User: The target is a TetR/AcrR family transcriptional regulator from Rhodospirillales.

Target sequence: MALRQRRIRGTRDAEAAKAAILASAVREFTAKGLAGARMDEVARGAEVAKGLVFHHFGSKQGLWVAALEHVYTLLRVGQDETALDALGPVEGMRRLAHDTFRLFRAHPEIVALMNEENLHSGRHLRAAKGIPRLYNPLFATIERLLAAGRAQNLFRDDVDVTALYIAMSGLGYFYCANRWTLSAAFAGNLFDADRLGTYEEMLGEMVMAYLRKPR

Starting minibinder sequence: MFGLSDDELEEKVAKIKNPDIKEAVKRAIKLIKALEDVKSEEIKELLEDMKDLIEILIIEGDKYSEEEREDLAKRLKKIFDEVEAEAKAQS

Predicted structure:
């Protein structure tokens, strides 16, 4: 009894500390970038000794890879592929476009870490071996929606699934990644509710206009 | 380094009780100084990790158990080996 309780408590405490460290790291990386982030500040924000950060993550690079894995997982968990299938080809694809924009909008840490990693030519992301597999269910769902839309004579043939997803996600990503410069250039808040809603609707319509079988 | 003069750094390293840890720290400091002009971003990041571990061991070491200090030194040695392997591959 006592040994089992101590093992269960110890595991739960270690997982809680690891989660707290990771959450603090994502905040620090979002604010300061990879080079500017400080392991002292990560430890302070998680209320742990700095040595414990190294214990759980090995290095700042290891922590950065874990932060990247976290934000990619957050992006993928926010989409329910079963729900997309259930909506059918038109509404499923529209929902995917809307959900992608909503996730980037809701999670500025995703955009921040992705932007930063591109400055490093993705060399840390390559160490995150599980990330490519996160996209397998999504791409399978997109292929099913496209096939269903073709079978119903609604969608065009010969759609490149990867290119479609890049274009769709790129429309949402660009808006969110350039929020501050676009707001300044257009002298307005691009993140007010009306502008976000209008863009979300337009993004869905642009994807559908591409997919729609020409008459 | 860490806001310390070379003499202050040497004094801190000399106070390390565990001879294996002291040697790992001495070797790591030497490697960091030897590579201070390196261009490789990958090596620079590994060097920053080594600096963080050295700082913990020489400044905050008494906050950790001997087992914890040995674990941190083991990680320092691992990163040291990665720096050497990466530097060799790039030359």
């Amino acid at each position: 009894m006592a040994l089992r309780q101590r093992r269960i408590r110890g595991t739960r405490d270690a997982e809680a500390a690891k989660a707290a460290i990771l959450a603090s790291a994502v905040r620090e990386f979002t604010a300061k970038g990879l080079a500017g982030a400080r392991m002292d500040e990560v430890a302070r924000g998680a209320e742990v000794a700095k040595g414990l950060v190294f214990h759980h993550f090995g290095s700042k690079q290891g922590l950065w890879v874990a932060a990247l894995e976290h934000v990619y997982t957050l992006l993928r968990v926010g989409q329910d592929e079963t729900a997309l299938d259930a909506l059918g080809p038109v509404e499923g694809m529209r929902r995917l476009a809307h959900d992608t924009f909503r996730l980037f909008r809701a999670h500025p840490e995703i955009v921040a870490l992705m932007n930063e990693e591109n400055l490093h030519s993705g060399r840390h992301l390559r160490a995150a071996k599980g990330i490519p597999r996160l996209y397998n269910p999504l791409f399978a769902t997109i292929e099913r929606l496209l096939a269903a839309g073709r079978a119903q004579n609604l969608f065009r043939d010969d759609v490149d699934v990867t290119a479609l997803y890049i274009a769709m996600s790129g429309l949402g990503y660009f808006y969110c990644a350039n929020r501050w410069t676009l707001s300044a250039a257009f002298a307005g808040n691009l993140f007010d509710a009306d502008r976000l809603g209008t863009y979300e609707e337009m993004l869905g319509e642009m994807v559908m206009a591409y997919l729609r079988k020409p008459r | 380094m860490f806001g310390l003069s070379d003499d202050e750094l040497e004094e801190k390293v000399a106070k390390i009780k565990n001879p294996d840890i002291k040697e790992a720290v001495k070797r790591a400091i030497k490697l960091i100084k030897a590579l201070e002009d390196v261009k490789s971003e990958e090596i620079k990041e590994l060097l920053e990790d080594m600096k963080d571990l050295i700082e913990i061991l020489i400044i905050e070491g008494d906050k950790y158990s001997e087992e914890e200090r040995e674990d941190l030194a083991k990680r320092l040695k691992k990163i040291f080996d990665e720096v050497e392997a990466e530097a060799k591959a790039q030359s």

Every structure and outcome discussed here is computed rather than measured.

The first trial changes the binder's glutamate 42 to arginine and aspartate 71 to asparagine. What happens?

Expert: The pair is computed to be unfavorable. Originally, Glu42 rests against the target's Arg123 and Asp71 grazes its His55; afterward, no reliable binding pose emerges. Repulsion between arginines is plausible, but this trial cannot separate the substitutions.

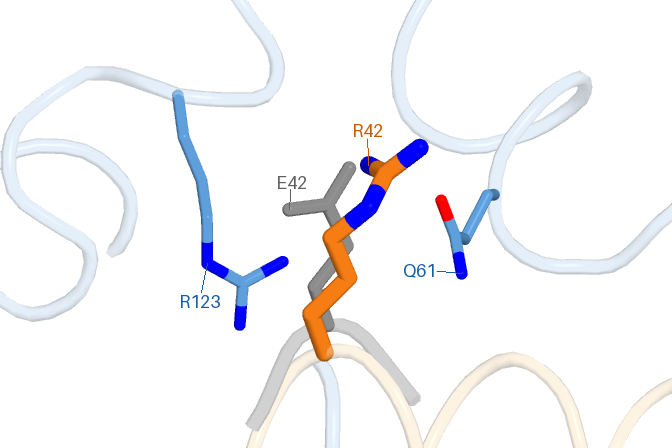
Glutamate 42 to arginine beside target Gln61 and Arg123, with the old side chain gray, the new one orange and target residues blue. In every panel, a dashed line is a polar contact in that particular model; a bond that most other predictions lack is treated as absent in the text.

User: What about glutamate 42 to leucine?

Expert: The score is essentially unchanged, so the starting design remains the current lead. Leu42 only brushes the target's Gln61 and Arg123, while binder Glu45 loses its packing against Gln61 and hydrogen bond to target His124. Glu42's closer contact with Arg123 seems dispensable.

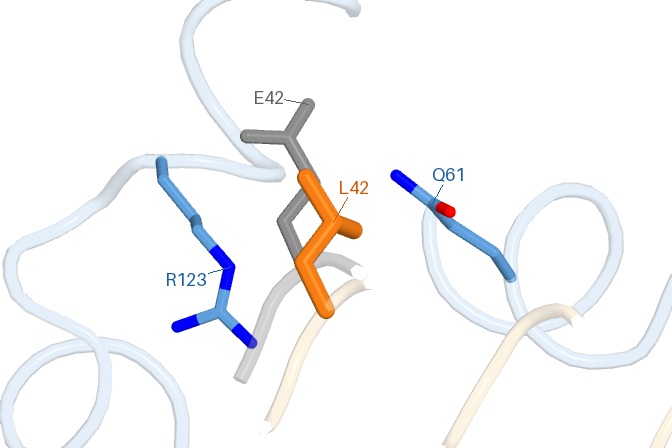
Glutamate 42 to leucine, with target Gln61 and Arg123.

User: And tyrosine 64 to arginine?

Expert: It is far inferior by the score. From a binder loop, Tyr64 lies against the target's Ala49 and Gly51 and hydrogen-bonds to the Gly51 backbone. With arginine, the binder has no dependable placement, suggesting that these small residues suit a ring better than a flexible, charged chain.

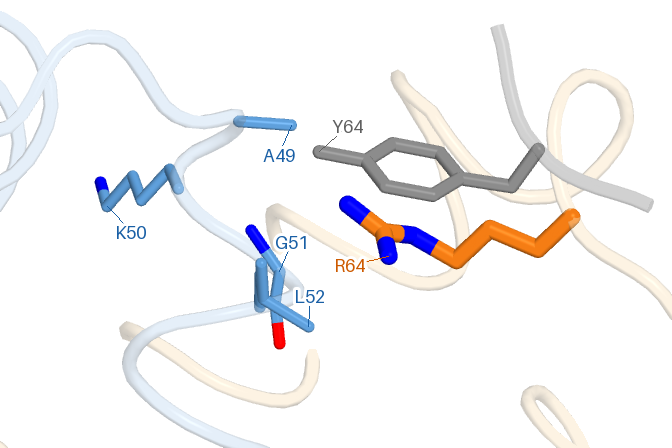
Tyrosine 64 to arginine, with target Ala49 through Leu52.

User: How does glutamate 42 to valine fare with tyrosine 64 to phenylalanine?

Expert: Together they are computed to be unfavorable. Valine shortens the side chain facing target Arg123, and phenylalanine lacks the hydroxyl for bonding to target Gly51. The pose becomes uncertain, and either substitution could be responsible.

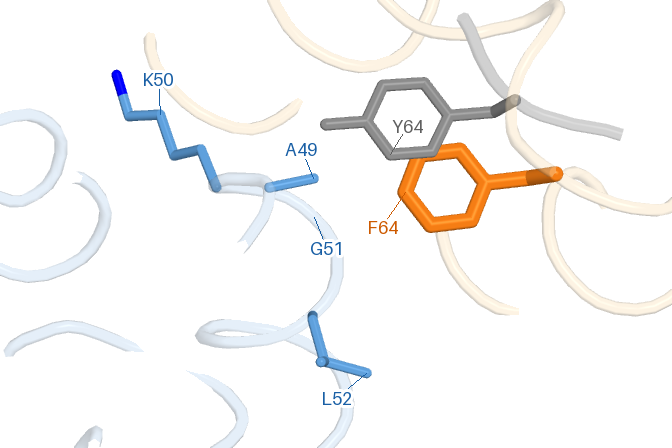
Tyrosine 64 to phenylalanine, with target Ala49 through Leu52.

User: What does arginine 75 to histidine do?

Expert: This design is superior by the score and becomes the current lead. In binder helix 4, Arg75 touches the target's Phe54, His55 and Gly58, hydrogen-bonding to the backbone of Phe54 and His55. His75 keeps the Gly58 contact. A compact ring may fit more easily, though the contacts alone do not explain the gain.

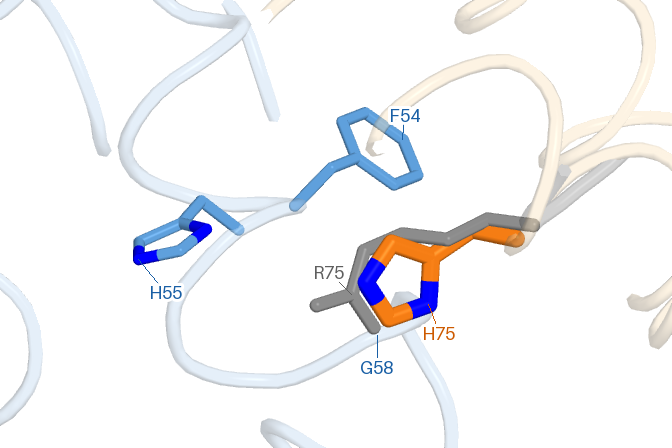
Arginine 75 to histidine, with target Phe54, His55 and Gly58.

User: And glutamate 45 to aspartate with isoleucine 56 to methionine?

Expert: The combination is computed to be unfavorable. The shorter Asp45 loses Glu45's salt bridge to target Arg123, while Met56, like isoleucine, meets target Lys50 and Phe54. Binder His75 gains a hydrogen bond to the Phe54 backbone, but binder Tyr64 and Leu72 lose hold of target Gly51. Neither substitution can be singled out.

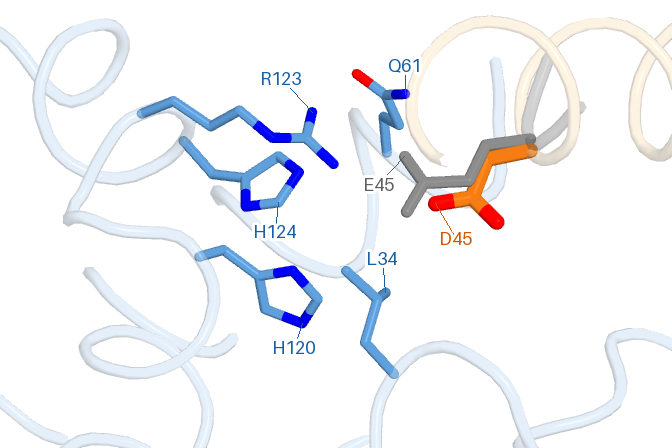
Glutamate 45 to aspartate, with target Leu34, Gln61 and Arg123.

User: What about tyrosine 64 to phenylalanine alone?

Expert: By the score, it is inferior to the current lead. The ring still touches target Gly51, but its backbone hydrogen bond and contact with target Ala49 disappear. Binder Leu72 shifts from Gly51 to target Phe54, and binder Ile56 picks up Gly51. The hydroxyl probably helps anchor the loop.

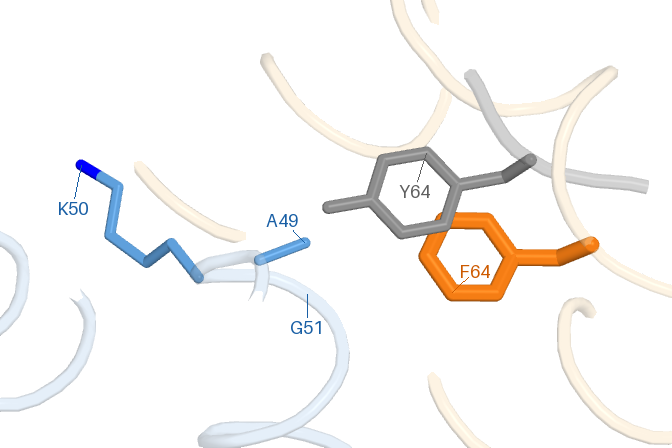
Tyrosine 64 to phenylalanine, with target Ala49, Lys50 and Gly51.

User: How does glutamate 42 to lysine compare?

Expert: The charge reversal is computed to be unfavorable. In the current lead, Glu42 forms a salt bridge with target Arg123. Lys42 still touches that arginine, but like charges probably repel, and a new bond from binder His75 to the target's Phe54 backbone does not compensate.

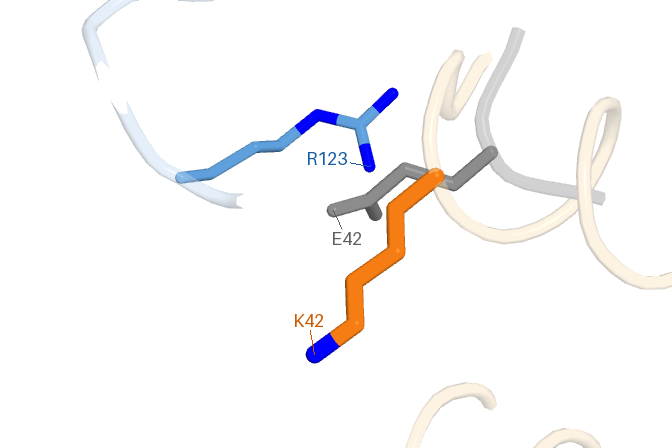
Glutamate 42 to lysine, with target Arg123.

User: And leucine 53 to glutamate?

Expert: This substitution is computed to be strongly unfavorable. Leu53, in binder helix 3, sits against target Phe54; with glutamate, no convincing complex is predicted. Burying a carboxylate against a hydrophobic ring is likely costly.

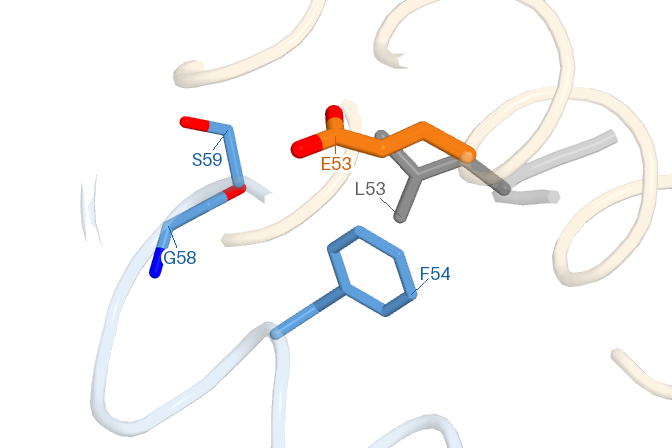
Leucine 53 to glutamate, with target Phe54, Gly58 and Ser59.

User: What comes of histidine 75 to tryptophan?

Expert: Tryptophan is inferior by the score. It retains histidine's contact with target Gly58, reaches target Phe57 and hydrogen-bonds to the target's Phe54 backbone. Those additions do not explain the decline, although the arginine result also suggests a preference for something compact.

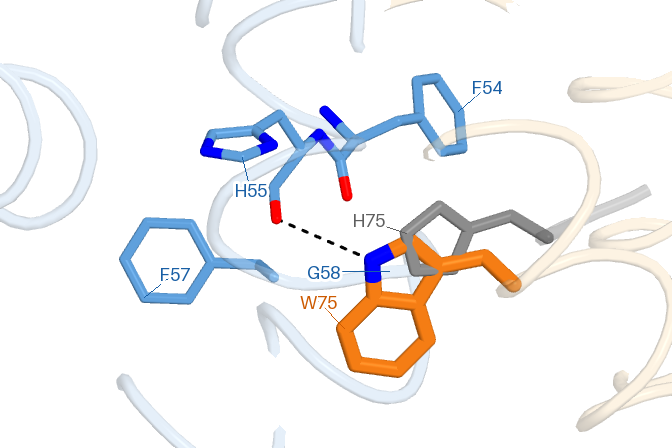
Histidine 75 to tryptophan, with target Phe54, His55, Phe57 and Gly58.

User: And leucine 72 to histidine?

Expert: It is computed to be unfavorable. Both side chains touch target Gly51, and binder Glu45, Asp52 and His75 gain contacts with target Leu34, Lys50 and Phe54, respectively. The contacts offer no clear cause; a polar ring may suit this spot less well than leucine.

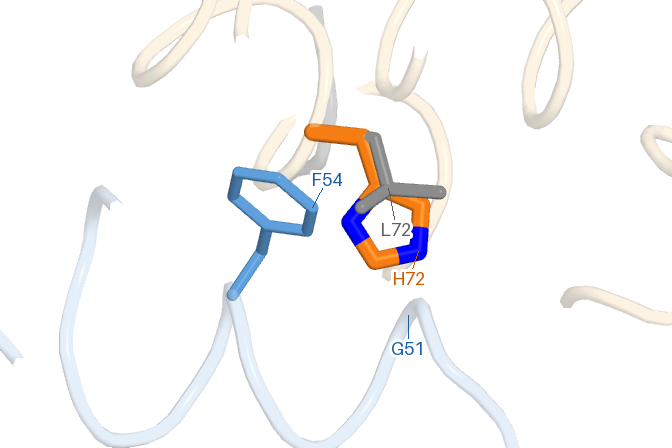
Leucine 72 to histidine, with target Gly51 and Phe54.

User: What about aspartate 71 to asparagine alone?

Expert: It is computed to be favorable and joins His75 in the current lead. Asp71 already hydrogen-bonds to target His55, but Asn71 also nestles against it and bonds to its backbone, probably because an amide can donate hydrogen bonds. Binder Leu72 trades target Gly51 for Phe54 and His55, binder Ile56 gains Gly51, and binder Glu45 loses its salt bridge to target Arg123. In hindsight, Arg42 is the likelier problem in the first trial.

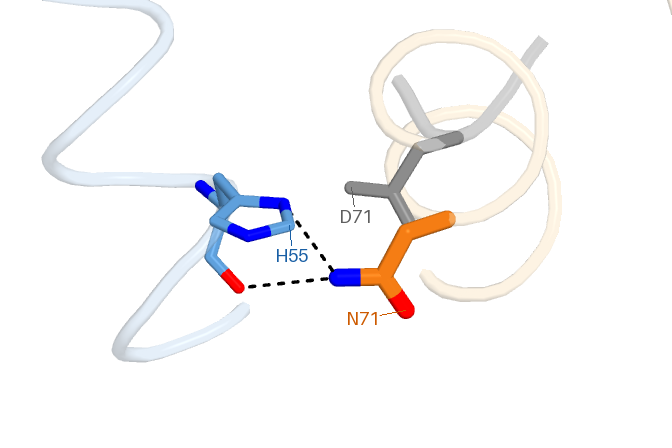
Aspartate 71 to asparagine, with target His55.

User: How does isoleucine 56 to phenylalanine fare?

Expert: By the score, it is far inferior. Ile56 fits against the target's Lys50, Gly51 and Phe54, whereas Phe56 leaves the binder without a reliable pose. The rigid ring may be too bulky for this space.

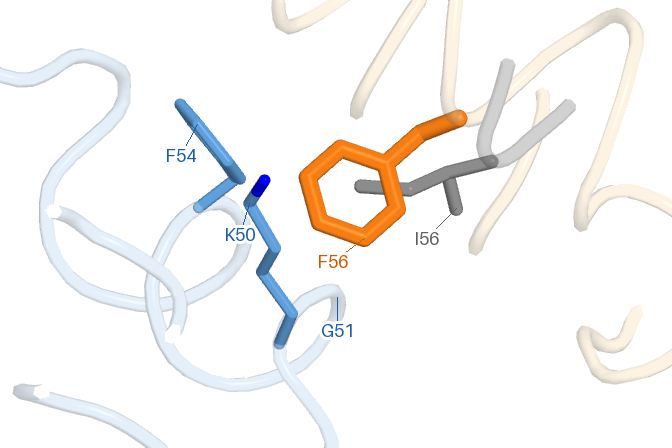
Isoleucine 56 to phenylalanine, with target Lys50, Gly51 and Phe54.

User: And glutamate 45 to isoleucine with lysine 78 to arginine?

Expert: The pair is superior by the score, and both enter the current lead. Where Glu45 only skims target Leu34, Ile45 packs against target Ala35 and Lys60. Lys78 has no consistent partner, but Arg78 hydrogen-bonds to the target's Gly58 backbone. Binder Glu41 also reaches Ala35, while binder His75 loses a bond to the target's His55 backbone. Hydrophobic packing, the new hydrogen bond or both could account for the gain.

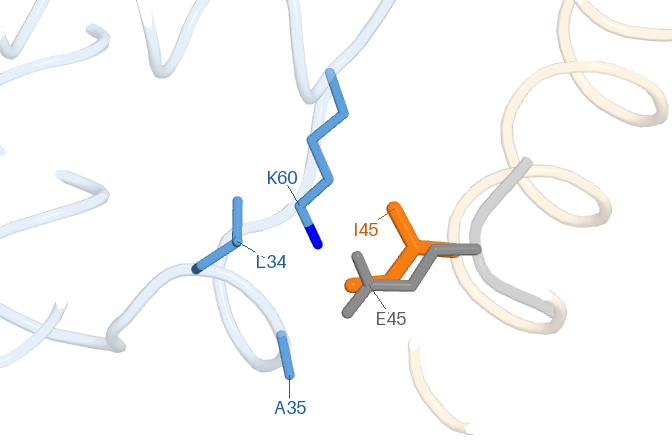
Glutamate 45 to isoleucine, with target Leu34, Ala35 and Lys60.

User: What does leucine 72 to arginine do?

Expert: It is computed to be highly unfavorable. Leu72 now lies against the target's Gly51, Phe54 and His55, and with arginine the complex cannot be modelled with confidence. A long, charged side chain probably disrupts this snug patch.

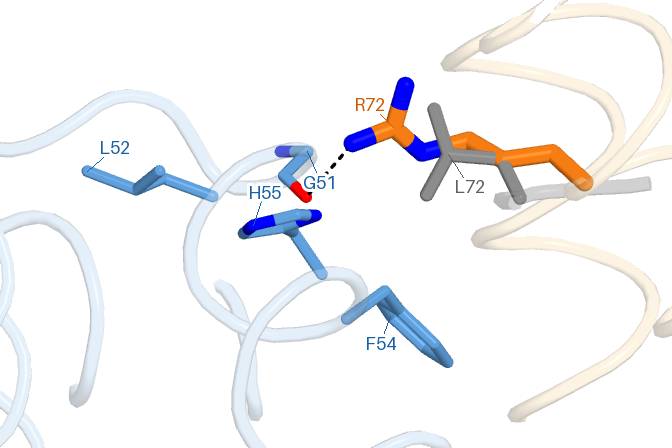
Leucine 72 to arginine, with target Gly51, Leu52, Phe54 and His55.

User: And leucine 72 to methionine?

Expert: Methionine is inferior by the score. It keeps leucine's contact with target Gly51 but loses Phe54 and His55, suggesting that branched shape matters as well as hydrophobicity.

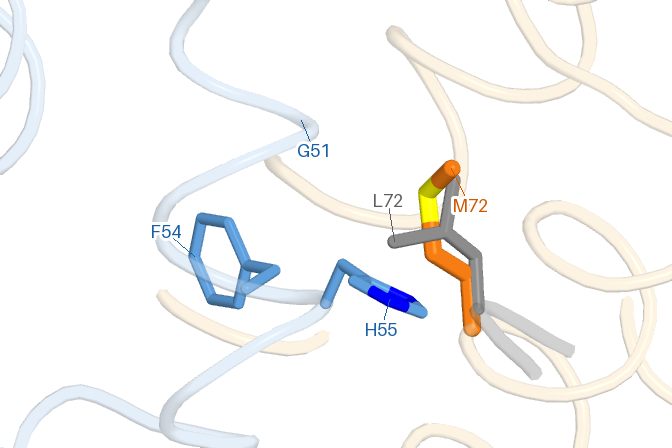
Leucine 72 to methionine, with target Gly51, Phe54 and His55.

User: Which design is best overall?

Expert: The design carrying Ile45, Asn71, His75 and Arg78 is far superior to the start by the score, and its interface is confidently predicted.

Its sequence: MFGLSDDELEEKVAKIKNPDIKEAVKRAIKLIKALEDVKSEEIKILLEDMKDLIEILIIEGDKYSEEERENLAKHLKRIFDEVEAEAKAQS

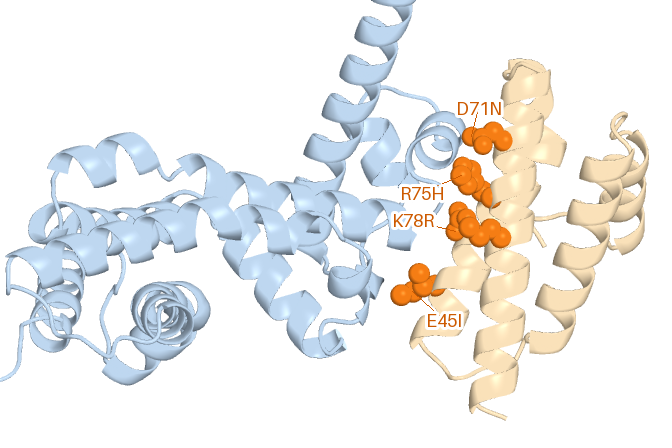
The final complex, with the target pale blue, the binder pale orange and side chains that differ from the start as orange spheres.

User: What does this target want from a binder?

Expert: The predictions favor branched hydrophobic side chains around the target's Gly51 and Phe54, supplied by binder Leu53, Ile56 and Leu72. Around that core, they favor hydrogen bonds to the target backbone: from binder Tyr64 to Gly51, Asn71 to His55, and a compact His75 to Phe54. Binder Ile45 against target Ala35 and Lys60, and Arg78 bonding to target Gly58, are supported only as a pair. Binder Asp49 and Asp52 engage target Lys60 and Lys50, respectively, though no trial tests them.

On the binder, the predictions argue against charge at 53 or 72, a bulky ring at 56, large side chains at 75, losing the tyrosine hydroxyl at 64, and a positive charge at 42, opposite the target's Arg123.